# Nanobody substitutions against a YHS domain-containing protein

The target was a YHS domain-containing protein from Alphaproteobacteria, or one domain of it.

Target sequence: MRSLFLRLTSLALLAAPLPAAAQAANSPAPEISVEADHLAARGYDVTAYFLQGRPLRGSKAHQTQYKGATWQFASAAALAKFKADPAVYEPQFGGYCAWAVSQGYIAPGDPEQWKIVDGKLYLNFNARAKELWEADQDDAIRRGQANWPKVLTNNQNN

Starting nanobody, numbered sequentially: QVQLVESGGGLVQAGGSLTLSCVASGRTFRVLNMGWFRQAPGKEREFVAAINLVFGPTNYADSVKGRFTISRDDAKNTVYLQMNSLKPEETAVYYCAALERTLRLTSVSQVDYWGQGTQVTVSS

Predicted starting complex, target first:
Amino acid sequence: MRSLFLRLTSLALLAAPLPAAAQAANSPAPEISVEADHLAARGYDVTAYFLQGRPLRGSKAHQTQYKGATWQFASAAALAKFKADPAVYEPQFGGYCAWAVSQGYIAPGDPEQWKIVDGKLYLNFNARAKELWEADQDDAIRRGQANWPKVLTNNQNN
Amino acid sequence: QVQLVESGGGLVQAGGSLTLSCVASGRTFRVLNMGWFRQAPGKEREFVAAINLVFGPTNYADSVKGRFTISRDDAKNTVYLQMNSLKPEETAVYYCAALERTLRLTSVSQVDYWGQGTQVTVSS
Repeated sequence: MRSLFLRLTSLALLAAPLPAAAQAANSPAPEISVEADHLAARGYDVTAYFLQGRPLRGSKAHQTQYKGATWQFASAAALAKFKADPAVYEPQFGGYCAWAVSQGYIAPGDPEQWKIVDGKLYLNFNARAKELWEADQDDAIRRGQANWPKVLTNNQNN
Repeated sequence: QVQLVESGGGLVQAGGSLTLSCVASGRTFRVLNMGWFRQAPGKEREFVAAINLVFGPTNYADSVKGRFTISRDDAKNTVYLQMNSLKPEETAVYYCAALERTLRLTSVSQVDYWGQGTQVTVSS
């Protein structure tokens, strides 16, 4: 005697789509600026800026892997110098445009748009970016240091 | 410190074309983005197109993609808006805009300098 009312509530399980872009949106850019060929500094010998004072192309005959990129050198001697202490010769900010990094985002560095400041190599995207960087160089270096490496995960890159 | 002067506005029939120009003068060294906004009667000013003057990328409002093209002539400190296949709802005052920052220009609140505007009227 005397009924219990059972309310059947149908719980429709709406399958939420997995966030399809979450990994792409949150994936950091590579630590070293490379194009599709995976060459750091477009295959230029980064020791040449320090040792010859000018940009010089490397070759496949003298290359090594470092920080996920291929680095090429004009001679066995240059390759040996880089391998002994890569930090001496690698461009600051992974070889990304130093002015872009100072502004909170990344762009490729051009190996022909270079400058050494206090023993450190910087690349810029083009002559215009280099001009902007040089116009406030100490501040741009300071801002770039503050933004690096966090800028590799910044949404501005997407 | 930076002056923007638009030109090229006028009356055009629907489906027609028009080219707007914007000349920048003054202290333009730190002008890093330029673009176009428009304001139709009774509406808020809205983004149309922009160009990054350092790196080159362009961006467009969805409503104008494929019909409008922004370009530049650095020697003349001039930015152009080529408008093709114009529609009556594109009747508006078109404003040149400039920004001293590198961030992608997409909104009114980012703009550092405005031109006085040029009227575009698209008749049906």

All structures and binding effects were computed, and none was measured.

## Lysine in place of Leu32, leucine in place of Phe55

Together, lysine at position 32 (CDR1) and leucine at 55 (CDR2) came out far behind the reference, the best design so far, in the prediction. Leu32 had rested against the target's Trp99 and Leu132, and Phe55 against its Trp99, Tyr105, Ala107 and Phe125. The variant could not be placed reliably. Either a charge on this hydrophobic surface or the missing ring could have been responsible.

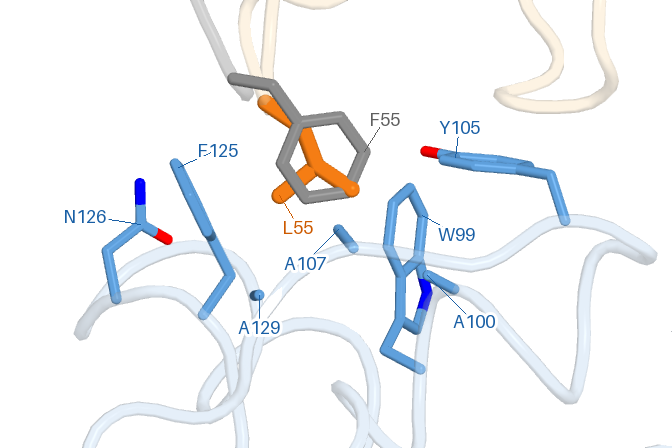
Leucine (orange) in place of Phe55 (gray), with target residues in blue, including Trp99, Tyr105 and Phe125. Each close-up shows one of several predicted models, with close polar atoms joined by dashes; the text counts only contacts that most of the models share.

## Phenylalanine in place of Leu32

Phenylalanine at position 32 was predicted to impair binding. Like leucine, it touched the target's Trp99 and Leu132, so the bulkier, flat ring perhaps fitted them less well.

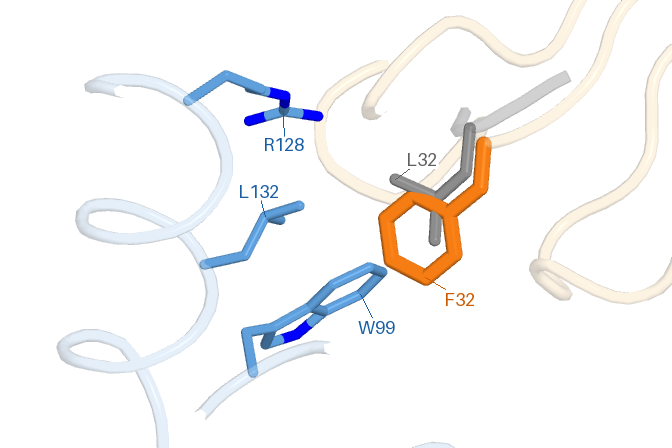
Phenylalanine in place of Leu32, with target Trp99 and Leu132.

## Tyrosine in place of Phe29, serine in place of Thr102

With tyrosine at position 29 (CDR1) and serine at 102 (CDR3), predicted affinity fell sharply. Phe29 had lain along the target's helical Arg128, Glu131, Leu132 and Ala135. Thr102 had contacted target Trp99 and hydrogen-bonded to Tyr105. No dependable complex emerged, and the added hydroxyl and lost methyl could not be judged separately.

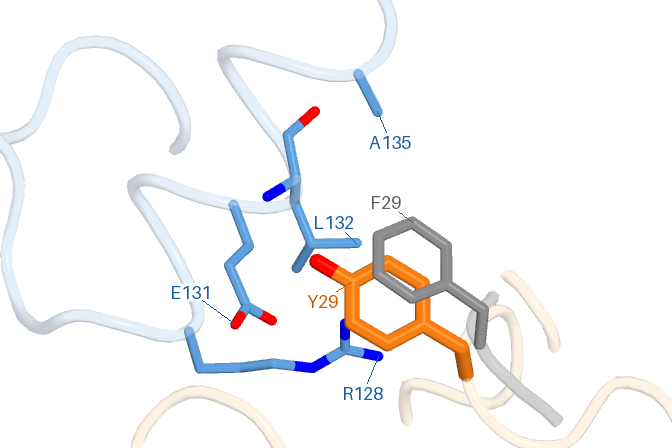
Tyrosine in place of Phe29, laid onto the earlier design's pose, with target Arg128, Glu131 and Leu132.

## Threonine in place of Val54

Threonine at position 54 in CDR2 made a much poorer predicted binder. Valine had nestled among the target's Trp99, Arg128, Ala129 and Leu132, with a backbone hydrogen bond to Asn126. The variant's placement was uncertain. Since threonine is similar in shape, burying its hydroxyl was the likely cost.

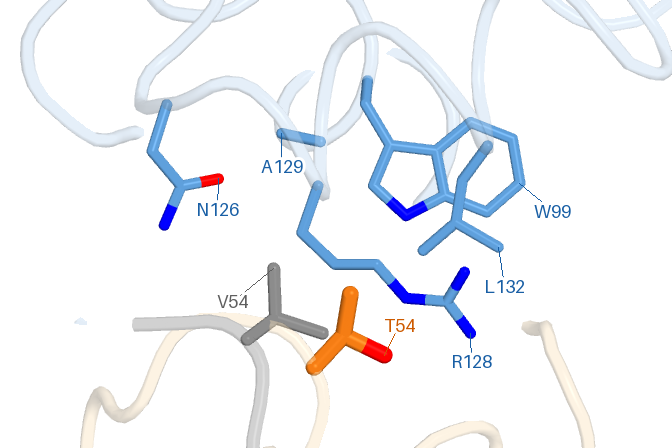
Threonine in place of Val54, with target Trp99, Arg128, Ala129 and Leu132.

## Glutamine in place of Leu103

Glutamine at position 103 in CDR3 was predicted to impair binding severely. Leucine had touched only the target's Gln156, which scarcely explained why the variant lacked a reliable binding mode.

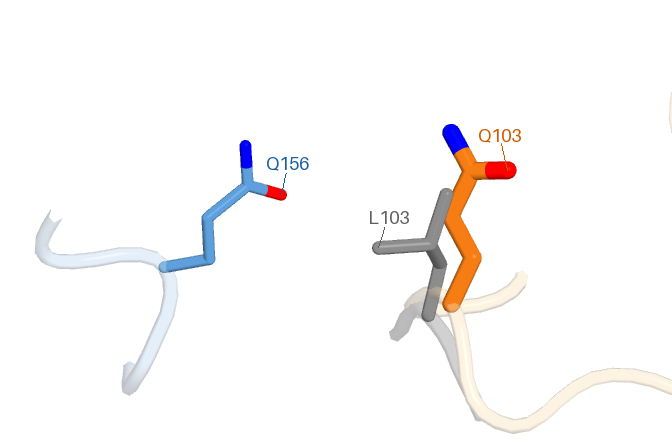
Glutamine in place of Leu103, with target Gln156.

## Isoleucine in place of Leu32

Isoleucine at position 32 came out ahead in the prediction, and this variant became the reference. Contact with the target's Trp99 and Leu132 persisted, although binder Thr102 lost its hydrogen bond to target Tyr105. Branching nearer the backbone may have improved the fit or steadied CDR1.

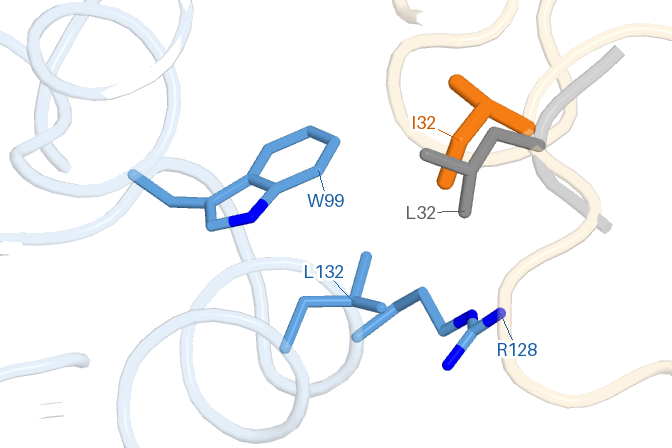
Isoleucine in place of Leu32, with target Trp99 and Leu132.

## Alanine in place of Phe29

Predicted affinity fell steeply with alanine at position 29. The ring had covered the target's Glu131, Leu132 and Ala135, and without it the complex could not be modelled with confidence. A methyl group was probably too short to reach that helix.

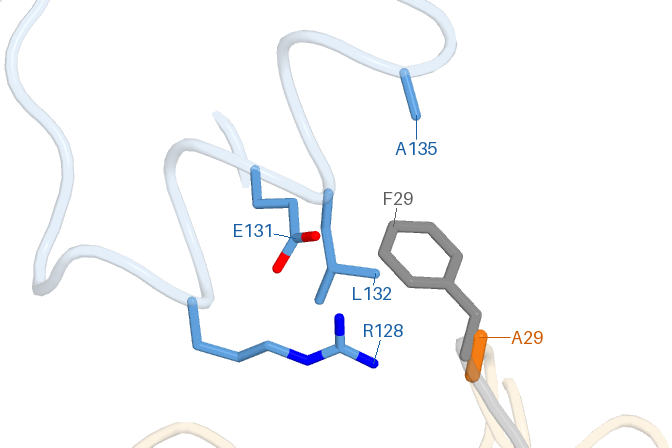
Alanine in place of Phe29, with target Glu131, Leu132 and Ala135.

## Tryptophan in place of Phe55

The variant with tryptophan at position 55 was a far poorer predicted binder. It still met the target's Ala100, Tyr105, Ala107 and Phe125 but lost Cys97 and Trp99, while binder Thr102 gained a hydrogen bond to target Gln103. The larger ring apparently could not sit where phenylalanine had.

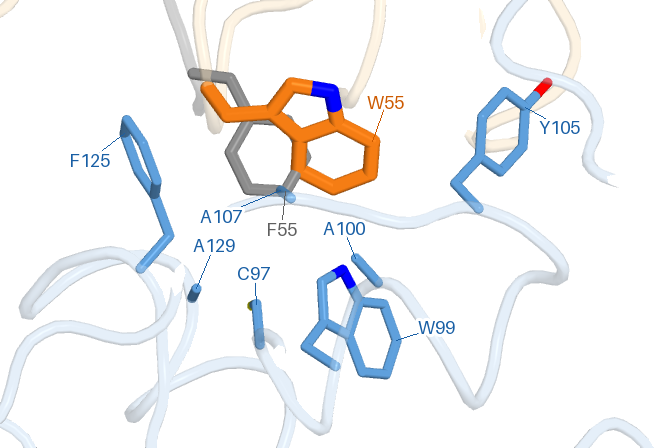
Tryptophan in place of Phe55, with target Cys97, Trp99, Tyr105 and Phe125.

## Leucine in place of Phe29, valine in place of Thr102

Leucine at position 29 and valine at 102 were jointly predicted to improve binding, and both were carried forward. Leu29 gave up the target's Ala135 but kept Glu131, Leu132 and a backbone hydrogen bond to Arg128, to which binder Val31 now also bonded. Val102, like threonine, lay against target Trp99, Gln103 and Tyr105. A nonpolar group may have suited those rings, but neither substitution was tested alone.

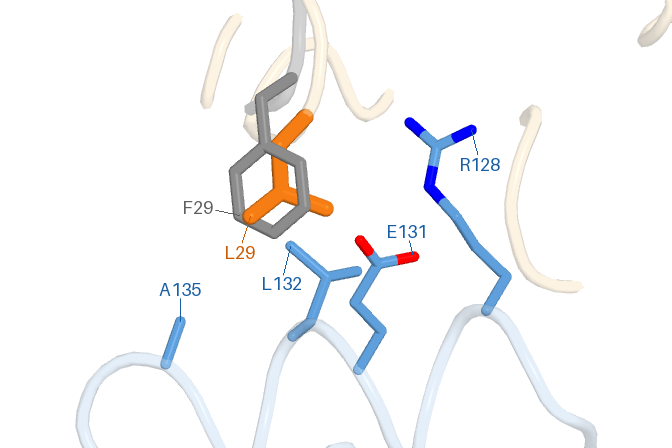
Leucine in place of Phe29, with target Arg128, Glu131 and Leu132.

## Lysine in place of Leu103

Predicted affinity rose with lysine at position 103, which joined the reference. Leucine had only grazed the target's Gln156, whereas Lys103 made a backbone hydrogen bond to target Tyr105. No salt bridge appeared, so the benefit may have come from how the loop sat.

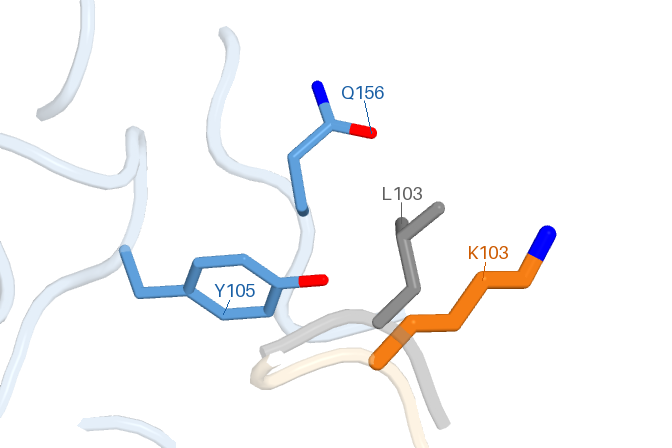
Lysine in place of Leu103, with target Tyr105 and Gln156.

## Methionine in place of Phe55 and of Lys103

Methionine at both positions 55 and 103 came out far behind in the prediction. Met55 retained the target's Phe125 but lost Trp99 and Ala107, and Met103 merely brushed target Tyr105, without the hydrogen bond. Either loss could have outweighed a contact gained between binder Val54 and target Leu132.

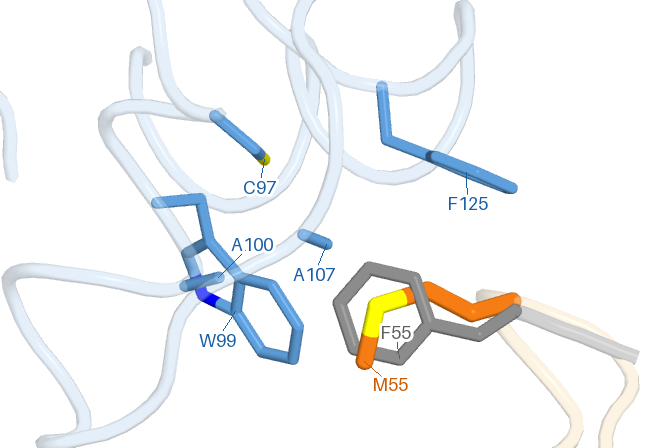
Methionine in place of Phe55, with target Trp99, Ala107 and Phe125.

## Isoleucine in place of Leu29

Isoleucine at position 29 gave a poorer predicted binder. It kept the target's Glu131 but lost Leu132 and the backbone hydrogen bond to Arg128. Branching next to the backbone may have held it away from the helix.

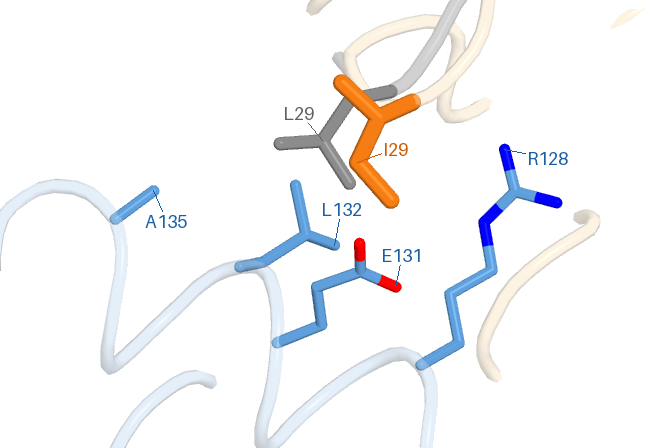
Isoleucine in place of Leu29, with target Arg128, Glu131 and Leu132.

## Leucine in place of Ile32

Restoring leucine at position 32 was predicted to impair binding greatly. Both isomers touched the target's Trp99 and Leu132, and binder Val54 regained Leu132. The contacts did not explain the result, which agreed with the earlier preference for isoleucine.

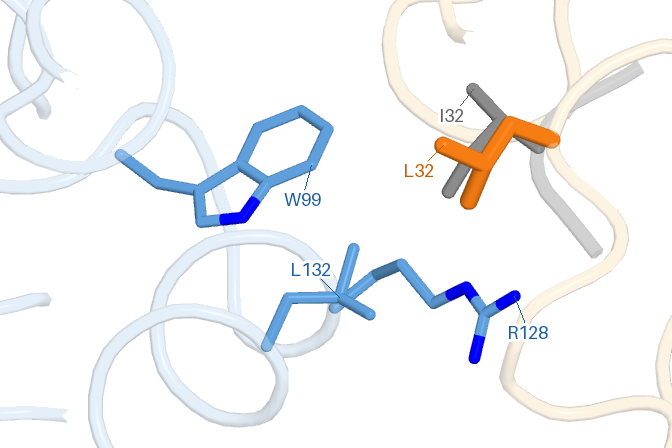
Leucine in place of Ile32, with target Trp99 and Leu132.

## Lysine in place of Arg30

Lysine at position 30 in CDR1 left predicted affinity essentially unchanged, and the reference kept arginine. Each formed a salt bridge with the target's Asp136, suggesting that either positive group sufficed.

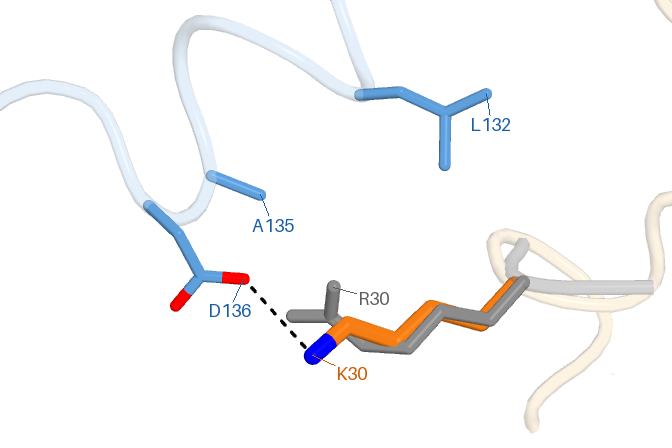
Lysine in place of Arg30, with target Asp136.

## Isoleucine in place of Phe55

In the prediction, isoleucine at position 55 came out far behind. It kept the target's Trp99, Ala107 and Phe125 and added Tyr105, while binder Val54 reached target Leu132. However, binder Val102 lost Trp99, and Lys103 lost its bond to Tyr105. Replacing the flat ring may therefore have unsettled CDR3.

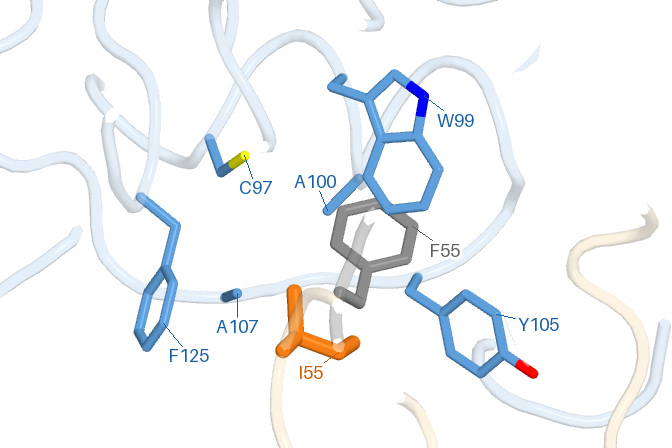
Isoleucine in place of Phe55, with target Trp99, Tyr105, Ala107 and Phe125.

## Glutamate in place of Leu53

Predicted affinity dropped heavily with glutamate at position 53 in CDR2. Leucine had lightly touched the target's Arg128, but glutamate, despite its complementary charge, made no lasting target contact. Binder Val54 gained target Leu132, while Lys103 lost its bond to target Tyr105, hinting at an indirect effect on the loops.

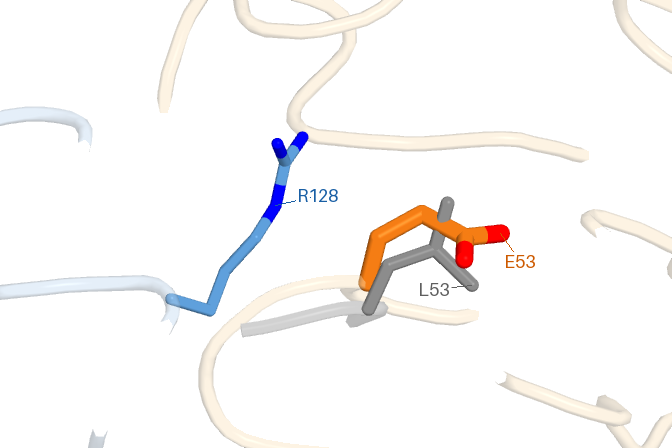
Glutamate in place of Leu53, with target Arg128.

## Threonine in place of Val31

With threonine at position 31 in CDR1, the variant came out about level in the prediction, and valine stayed. The backbone hydrogen bond to the target's Arg128 survived, presumably because it depended little on the side chain.

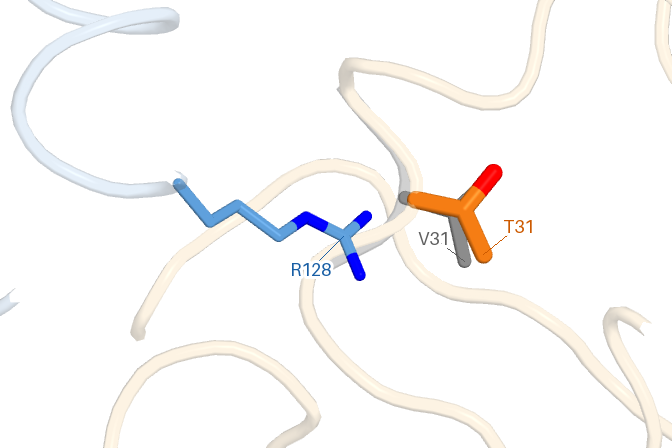
Threonine in place of Val31, with target Arg128.

## What the predictions favored

The best design carried Leu29, Ile32, Val102 and Lys103. It was a far better predicted binder than the starting nanobody, with a confidently modelled interface.

Final sequence: QVQLVESGGGLVQAGGSLTLSCVASGRTLRVINMGWFRQAPGKEREFVAAINLVFGPTNYADSVKGRFTISRDDAKNTVYLQMNSLKPEETAVYYCAALERVKRLTSVSQVDYWGQGTQVTVSS

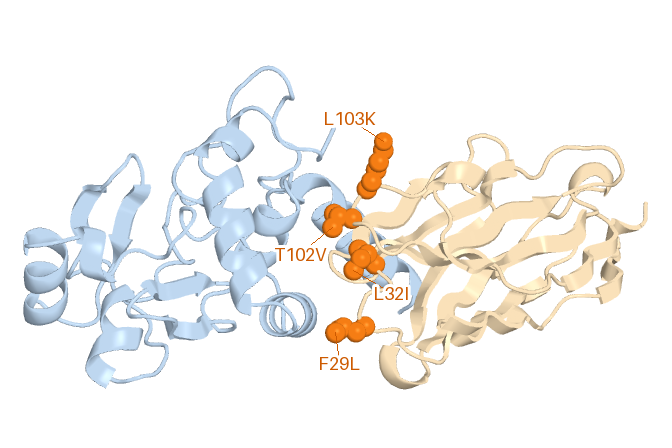
The final complex, with the target pale blue, the binder pale orange and side chains differing from the start as orange spheres.

The predictions favored closely fitted hydrophobic side chains around the target's Trp99: isoleucine at binder position 32, valine at 54 and phenylalanine at 55. Leucine at 29, against target Glu131 and Leu132, and valine at 102, against Trp99 and Tyr105, were favored as a pair.

Polar contacts completed the modelled interface. Binder residues 28, 29 and 31 made backbone hydrogen bonds to target Arg128, Val54 to Asn126, and the preferred Lys103 to Tyr105. Position 30 accepted either arginine or lysine opposite target Asp136, and position 31 accepted valine or threonine.

The predictions argued against alanine or isoleucine at 29, leucine or phenylalanine at 32, glutamate at 53, threonine at 54, tryptophan or isoleucine at 55, and glutamine at 103. Hydrophobicity alone was not enough, since even leucine and isoleucine were not interchangeable.